# An antibody Fv against the loops of a DUF5655 protein

The surface covered by this antibody Fv is made mostly of loops, where arginines and lysines lie among a few hydrophobic and acidic side chains. It belongs to a DUF5655 domain-containing protein from Bacillaceae, and the sequence shown may be a single domain.

Target: MKYKSVEEIFPLMKDELNRKMAKKIYYFIEENFTDIENVSLRRCISIAKKGFIKFATITPENGNSLLLHFPSEIRDNLLTQKEKFSVQYEKPKRELYINQINIPFAYIHDVNELYNLLKIAFDNPRRIRNKS

Starting Fv: VH: QVQLVQSGAEVKKPGASVKVSCKAFGYNFTKSIIHWVRQAPGQGLEWVGWIQAGNAKTNYAQKFQGRVTMTRDTSISTAYMELSRLRSDDTAVYYCARRDVDYPDLDIWGQGTMVTVSS VL: DIQMTQSPSSVSASVGDRVTIACRASESILDDLNWYQQRPGKAPQLLIYAASHLDSGVPSRFSGSGSGTDFTLTINSLQPEDFATYYCQQAFGDPLTFGGGTKLEIK

Backbone model:
Amino acid sequence: MKYKSVEEIFPLMKDELNRKMAKKIYYFIEENFTDIENVSLRRCISIAKKGFIKFATITPENGNSLLLHFPSEIRDNLLTQKEKFSVQYEKPKRELYINQINIPFAYIHDVNELYNLLKIAFDNPRRIRNKS
Amino acid sequence: QVQLVQSGAEVKKPGASVKVSCKAFGYNFTKSIIHWVRQAPGQGLEWVGWIQAGNAKTNYAQKFQGRVTMTRDTSISTAYMELSRLRSDDTAVYYCARRDVDYPDLDIWGQGTMVTVSS
Amino acid sequence: DIQMTQSPSSVSASVGDRVTIACRASESILDDLNWYQQRPGKAPQLLIYAASHLDSGVPSRFSGSGSGTDFTLTINSLQPEDFATYYCQQAFGDPLTFGGGTKLEIK
Repeated sequence: MKYKSVEEIFPLMKDELNRKMAKKIYYFIEENFTDIENVSLRRCISIAKKGFIKFATITPENGNSLLLHFPSEIRDNLLTQKEKFSVQYEKPKRELYINQINIPFAYIHDVNELYNLLKIAFDNPRRIRNKS
Repeated sequence: QVQLVQSGAEVKKPGASVKVSCKAFGYNFTKSIIHWVRQAPGQGLEWVGWIQAGNAKTNYAQKFQGRVTMTRDTSISTAYMELSRLRSDDTAVYYCARRDVDYPDLDIWGQGTMVTVSS
Repeated sequence: DIQMTQSPSSVSASVGDRVTIACRASESILDDLNWYQQRPGKAPQLLIYAASHLDSGVPSRFSGSGSGTDFTLTINSLQPEDFATYYCQQAFGDPLTFGGGTKLEIK
């Protein structure tokens, strides 16, 4: 099911703290990055730079977390550099998710901690294949 | 053009092993994951496993664990699947398929290799 | 394991018809759903990735939709070359799993 606005997706997050964090993350991204669009308003919120594949996904159905998406080489480098960032992140549990890092909401104390990782994701988006 | 070319058909007896090759052309082989998918006669598609061409990391379907080995040789852009202790229900066409490391789909498939296991 | 249920198992239709094929996942797979076409005696070919993105060279009469657990492939204005078996496949988690297939027969 595709929703008309992000406000329809937030109620899917039944935990009040998780819903509040999801809203903070979404509006933080919207405030700090331009030329973005919602490429999924389904049971998750996926955000992309226009003309590219998503760089961020806010997931209510799969464990209240933020996924950041990267080319696999950049993602692998970030997994060796965790100490350089104030927010903790982890490799996704799914073996085929070789383009993502996972940031559970519980690891986020202040959304400003996300800026540097978000900027790396926003600045290094994957192109839509077969269009360039 | 981007393509995967597989080795020829094999006929084997139960208990034997088979090794199928999959040679890549027209792209950087090490920036791909090679999946192996089989199809028994008249049946659907069944995933066997994958190998990351760049680092040789593998993951096998539990059904094949202990019987399948996937390898590759980057100098000749070739992936291999070896299936041991063959039985008659391993009779199938075995496909290799490419996943670009930056995308989740299987966009290029080999022509398939028929493996027939009969006594 | 994520089970993919595809319906119908076969369908007969005429040239020019609109055909819809359904695929349901046993748990949410977000939009990590691919569609393949397999002509008799040939390898599968990618049609649609990420639920709705047409692969290069795929005619615009093909479209995909859905998210979560329920997905559809639609063929508008069916053509004779569309005679094939269609498979959905989740790319969400290991093991990768395919739907059982839908055989499309042209009357």

Nothing here is measured in a laboratory: the structures are predicted, and each outcome is computed from the modelled interface. Binder residues carry the prefix VH or VL, while unprefixed residues belong to the target. Numbering is sequential along each chain and follows no antibody scheme. Each variant is made from, and compared with, the current lead, which at first is the starting Fv.

## CDR-H3 and the target's C-terminal loop

VH D102→K + VL F92→M ranks far worse than the starting Fv. In CDR-H3, VH D102 rests against P71 and hydrogen-bonds to S72, to N99 and, through its own backbone, to R126. In CDR-L3, VL F92 lies against R94 and Y97. The variant cannot be placed reliably on the target, so its contacts are unknown. Lysine cannot accept hydrogen bonds as the aspartate side chain does, and methionine lacks a flat ring, so either mutation could be responsible.

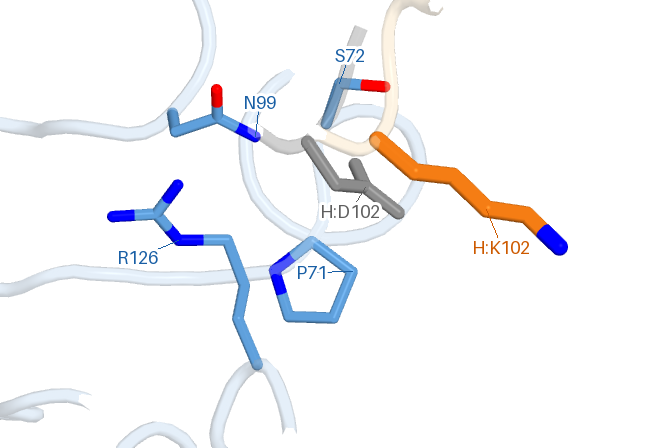
VH D102→K beside P71, S72, N99 and R126, with the old side chain in gray, the new one in orange and target residues in blue. In every panel, a dashed line is a polar contact in that particular model; some don't hold up in repeat predictions, and the text doesn't count them.

With VH D102→Y + VL D32→T, the Fv is expected to be a much weaker binder. Again no dependable complex emerges. Tyrosine puts a bulky ring where a small carboxylate fits, and threonine may be too short to keep the hydrogen bond from VL D32, in CDR-L1, to Y97. Both replacements of VH D102 suggest a preference for aspartate, although neither is tested alone.

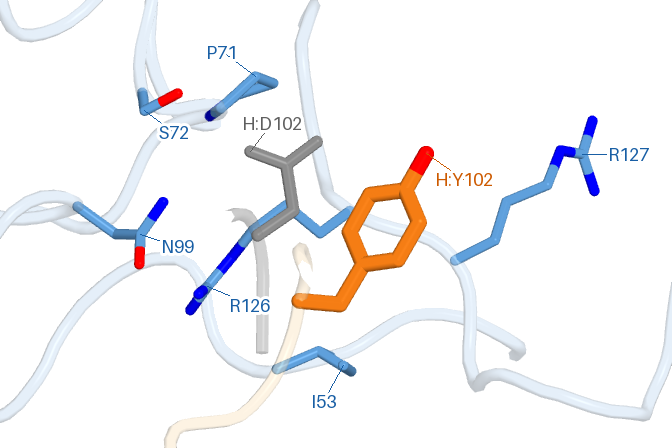
VH D102→Y, laid onto the earlier design's pose, among I53, P71, S72, N99, R126 and R127.

The variant VH D107→Y + VL Y49→Q ranks far worse. Both original residues hold R129: VH D107 forms a salt bridge with its side chain, and the framework residue VL Y49 hydrogen-bonds to its backbone. The new arrangement is uncertain, but changing both partners at once plausibly loosens the grip on this arginine.

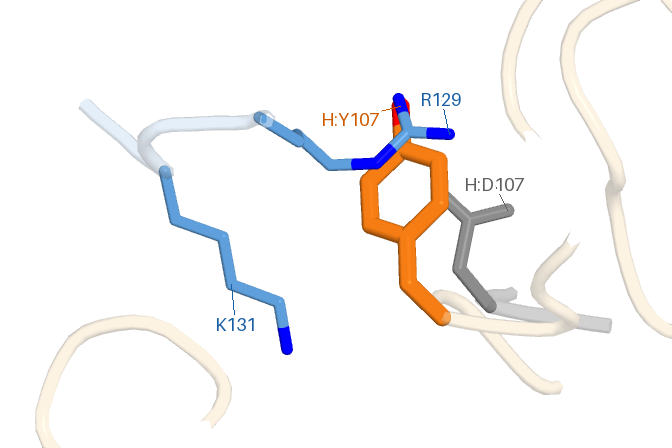
VH D107→Y with R129 and K131.

## The CDR-H2 and CDR-L1 flanks

A much weaker binder is predicted for VH K57→D + VL S52→G. VH K57, in CDR-H2, forms a salt bridge with E95, whereas VL S52, in CDR-L2, has no stable contact. With no trustworthy structure for the variant, repulsion between the new aspartate and E95 is only an inference, and glycine could also make its loop more flexible.

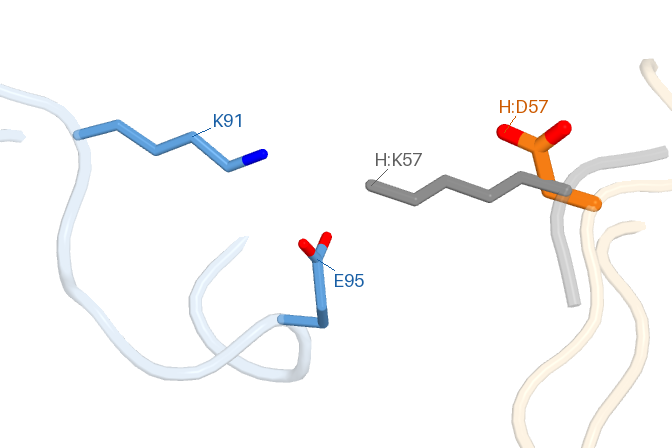
VH K57→D near K91 and E95.

VH D100→S + VL L30→F ranks far worse, leaving the starting Fv as the current lead. VH D100 only grazes R129, and VL L30 sits against C44. The variant finds no convincing placement, so the contacts offer little explanation. The aspartate may help shape CDR-H3, or the rigid phenyl ring may fit poorly beside C44.

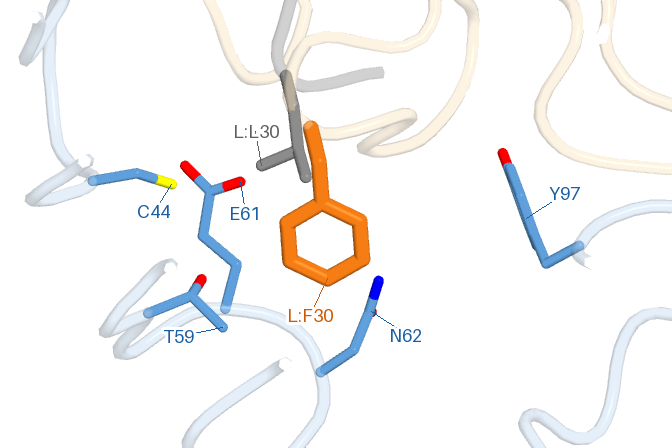
VL L30→F with C44, T59, E61, N62 and Y97.

## The surfaces under CDR-L2 and CDR-L3

VL A51→W + VL D55→Y leaves the ranking about the same and is not kept. Neither original CDR-L2 residue touches the target consistently. VL W51 now reaches S40 and R42, and VL Y55 lies along R129 and K131. Extra contact evidently need not help, perhaps because exposed, flexible side chains offer these rings little burial.

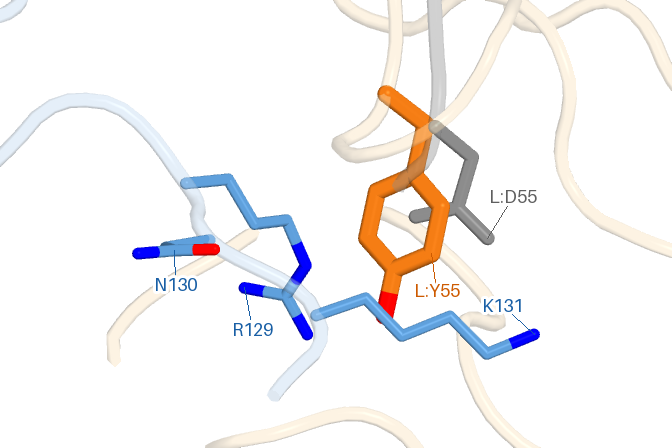
VL D55→Y alongside R129, N130 and K131.

VL F92→Y + VL G93→S ranks about level with the current lead and is set aside. The tyrosine keeps the ring's contacts with R94 and Y97 and adds hydrogen bonds to N62 and R94. VL S93 also hydrogen-bonds to R94, which the glycine hardly reaches. Elsewhere, VL Y49 loses its bond to the R129 backbone, which may offset these gains.

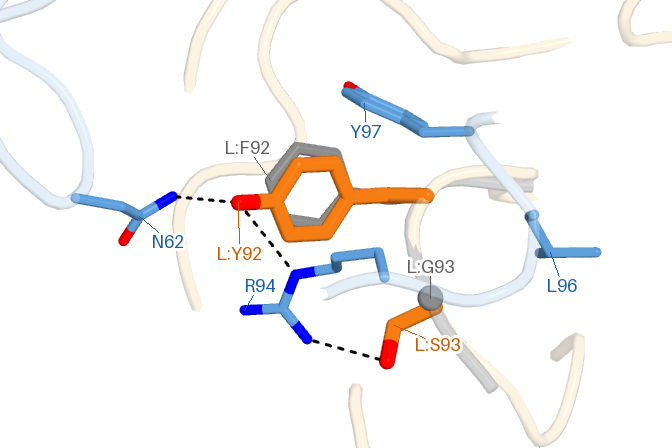
VL F92→Y + VL G93→S with N62, R94, L96 and Y97.

Combining VH R99→N + VL F92→Y + VL G93→D gives a variant that ranks far worse. It has no reliable binding geometry. In the current lead, VH R99 reaches from CDR-H3 to hydrogen-bond with the L96 backbone, a distance asparagine may not span. Since VL Y92 is tolerated in the previous variant, suspicion falls on the lost arginine or on the new aspartate, placed next to the acidic VL D94.

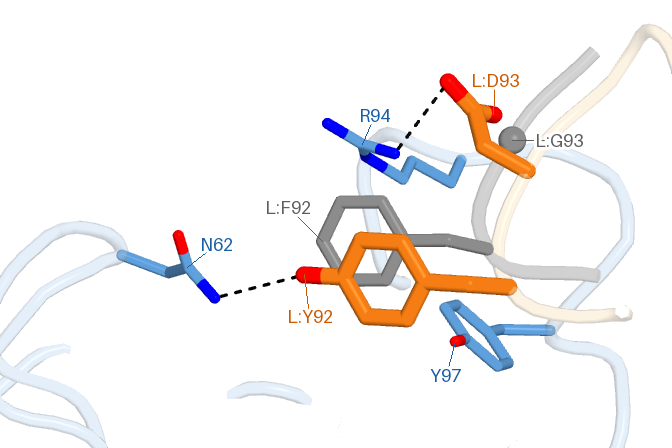
VL F92→Y + VL G93→D with N62, R94 and Y97.

VL H53→Y + VL F92→Y ranks better and becomes the current lead. Where VL H53 has no lasting contact, tyrosine settles against I53 and I128, a hydrophobic pair suited to an aromatic ring. VL Y92 again hydrogen-bonds to N62 and R94, and VL D55 gains a salt bridge with R129. The earlier level result with VL Y92 points toward VL Y53, but no variant isolates it.

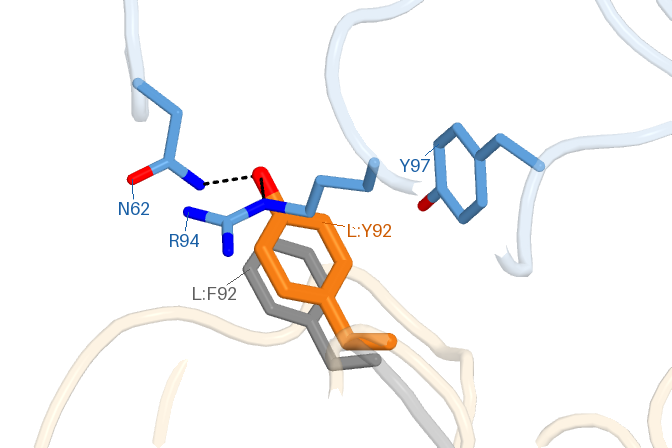
VL F92→Y beside N62, R94 and Y97.

Adding VL S52→Q + VL S56→T is expected to give a stronger binder, and both mutations are carried forward. VL S52 only brushes Y3 and S40, whereas the longer glutamine hydrogen-bonds to the V39 backbone. VL T56, like the serine before it, skims the region around R129 and N130. The new bond is a plausible explanation, though the two mutations are not separated.

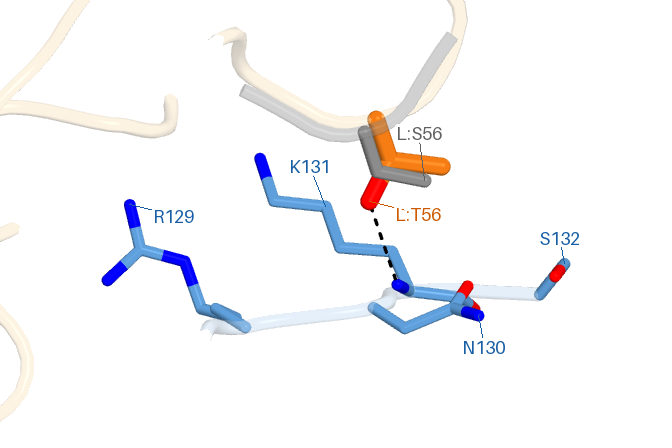
VL S56→T near R129, N130, K131 and S132.

## The patches around C44 and L96

VL L30→M + VL P95→A + VL L96→W ranks better and takes over as the current lead. VL M30 keeps the contact with C44 and trades the polar T59 and N62 for L67 and Y97, neighbors that suit a flexible, nonpolar chain. In CDR-L3, VL W96 meets the target's L96 as the leucine does, but with a broader face. Neither VL P95 nor VL A95 has a steady contact, yet removing proline may let the loop adjust: VL D94 gains hydrogen bonds to the backbone of E95 and L96, while VL Y92 loses its bond to N62. The credit belongs to the three mutations together.

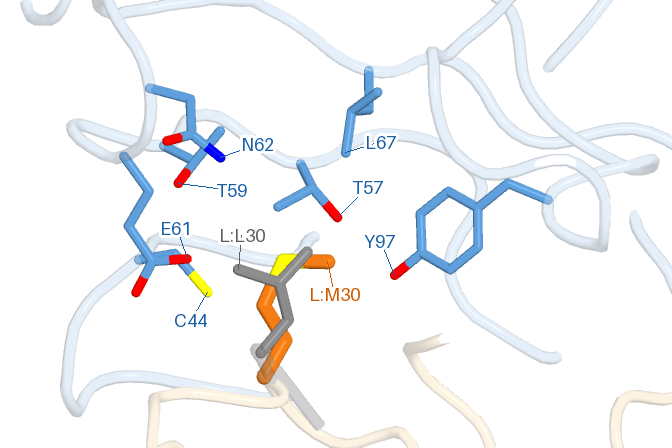
VL L30→M among C44, T57, T59, E61, N62, L67 and Y97.

## Around R129 and along the rim

VH Y103→L + VL Y49→H + VL D55→L is expected to be a much weaker binder and is dropped. VH L103 still touches R129 but loses the tyrosine's contact with I53 and its hydrogen bond to the R127 backbone. VL H49 no longer holds R129, and VL L55 exchanges the salt bridge for contacts with N130 and K131. New links to R129 from VH D100 and VL T56 do not compensate, which suggests that the tyrosines' combination of packing and hydrogen bonding is hard to replace.

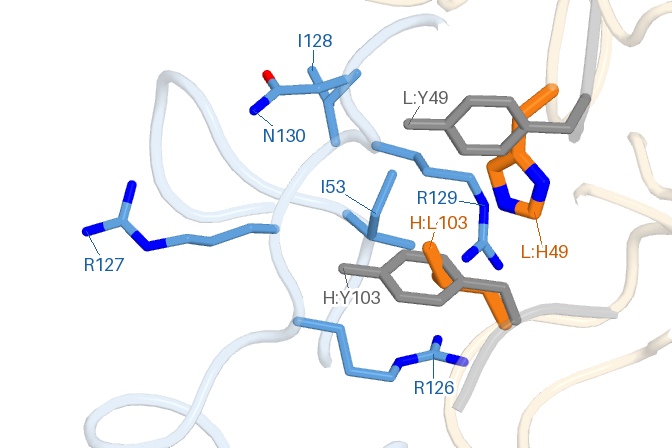
VH Y103→L + VL Y49→H with I53 and the stretch from R126 to N130.

The ranking hardly moves with VL S28→H + VL L54→Q + VL D55→L, so the current lead stays. In CDR-L1, VL H28 trades a hydrogen bond to E61 for packing against R43 and E61, and VL Q54 remains at the fringe of N130. VL L55 touches R129 without pairing with its charge. That salt bridge therefore seems dispensable, making the lost tyrosines the likelier cause of the preceding fall.

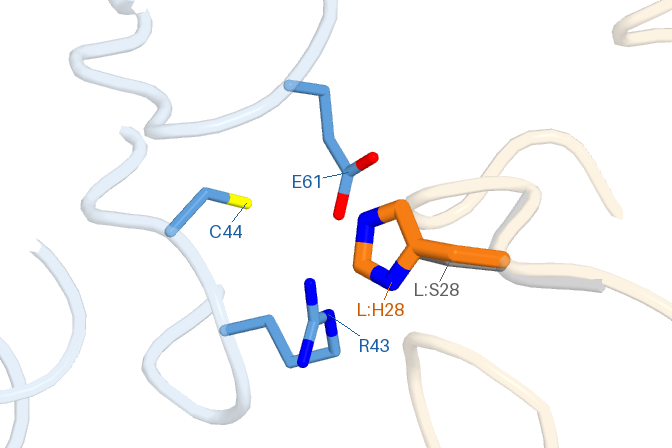
VL S28→H beside R43, C44 and E61.

VH I33→W + VH K57→R + VL D55→L ranks far worse and is not kept. In CDR-H1, VH W33 leans on L96, which the isoleucine scarcely touches. VH R57 preserves the salt bridge with E95, while VL L55 gives up R129 for K131. VL M30 loses contact with C44, but it does so in the previous variant too. The contacts do not explain so large a drop, though the bulkier VH side chains may strain the fit.

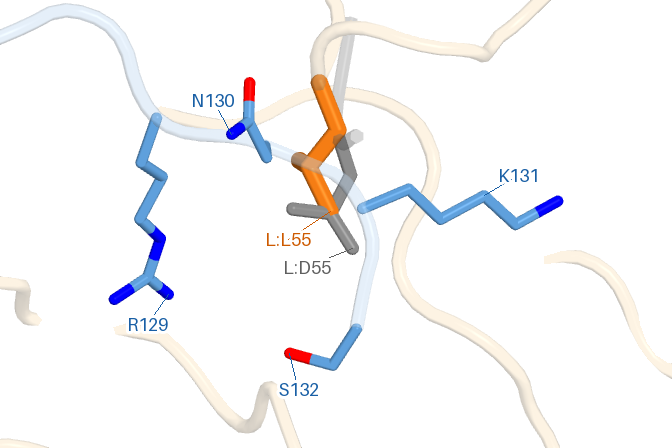
VL D55→L with R129, N130, K131 and S132.

## The whole interface

The best design carries VL L30→M + VL S52→Q + VL H53→Y + VL S56→T + VL F92→Y + VL P95→A + VL L96→W, with VH unchanged. It ranks far better than the starting Fv, and its interface is predicted with confidence.

Final Fv: VH: QVQLVQSGAEVKKPGASVKVSCKAFGYNFTKSIIHWVRQAPGQGLEWVGWIQAGNAKTNYAQKFQGRVTMTRDTSISTAYMELSRLRSDDTAVYYCARRDVDYPDLDIWGQGTMVTVSS VL: DIQMTQSPSSVSASVGDRVTIACRASESIMDDLNWYQQRPGKAPQLLIYAAQYLDTGVPSRFSGSGSGTDFTLTINSLQPEDFATYYCQQAYGDAWTFGGGTKLEIK

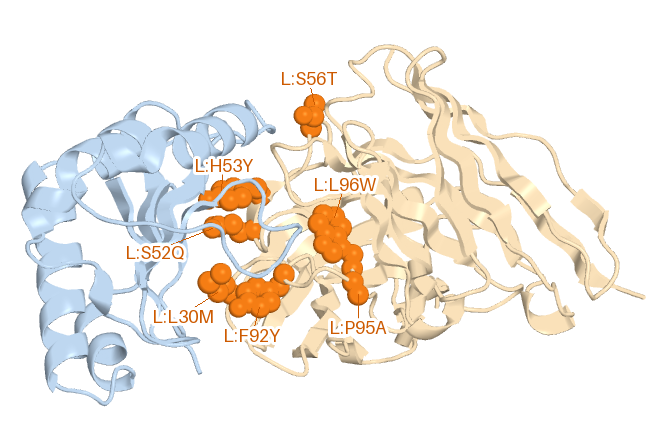
The whole final complex, with the target in pale blue, the binder in pale orange and side chains that differ from the start as orange spheres.

The predictions favor a binder that meets this largely basic surface with well-placed acids: VH D105 and VH D107 at R129, VL D31 at K54, and VH D102 hydrogen-bonding to S72. Basic side chains suit VH K57, opposite E95, and VH R99, at the L96 backbone. Tyrosines suit the region of I53 and the C-terminal loop, where VH Y103 and VL Y49 bond to backbone and VL Y53 covers two isoleucines. Around R94 to Y97, the favored design uses the aromatic VH W50, VL Y92 and VL W96, with the flexible VL M30 reaching C44 and L67.

Because every variant combines mutations, the cautions are inferences. The predictions argue against a basic or bulky replacement for VH D102, reversing the charge of VH K57, shortening VH R99, and removing several partners of R129 at once. They also give no reason to add large rings merely to touch more of the target.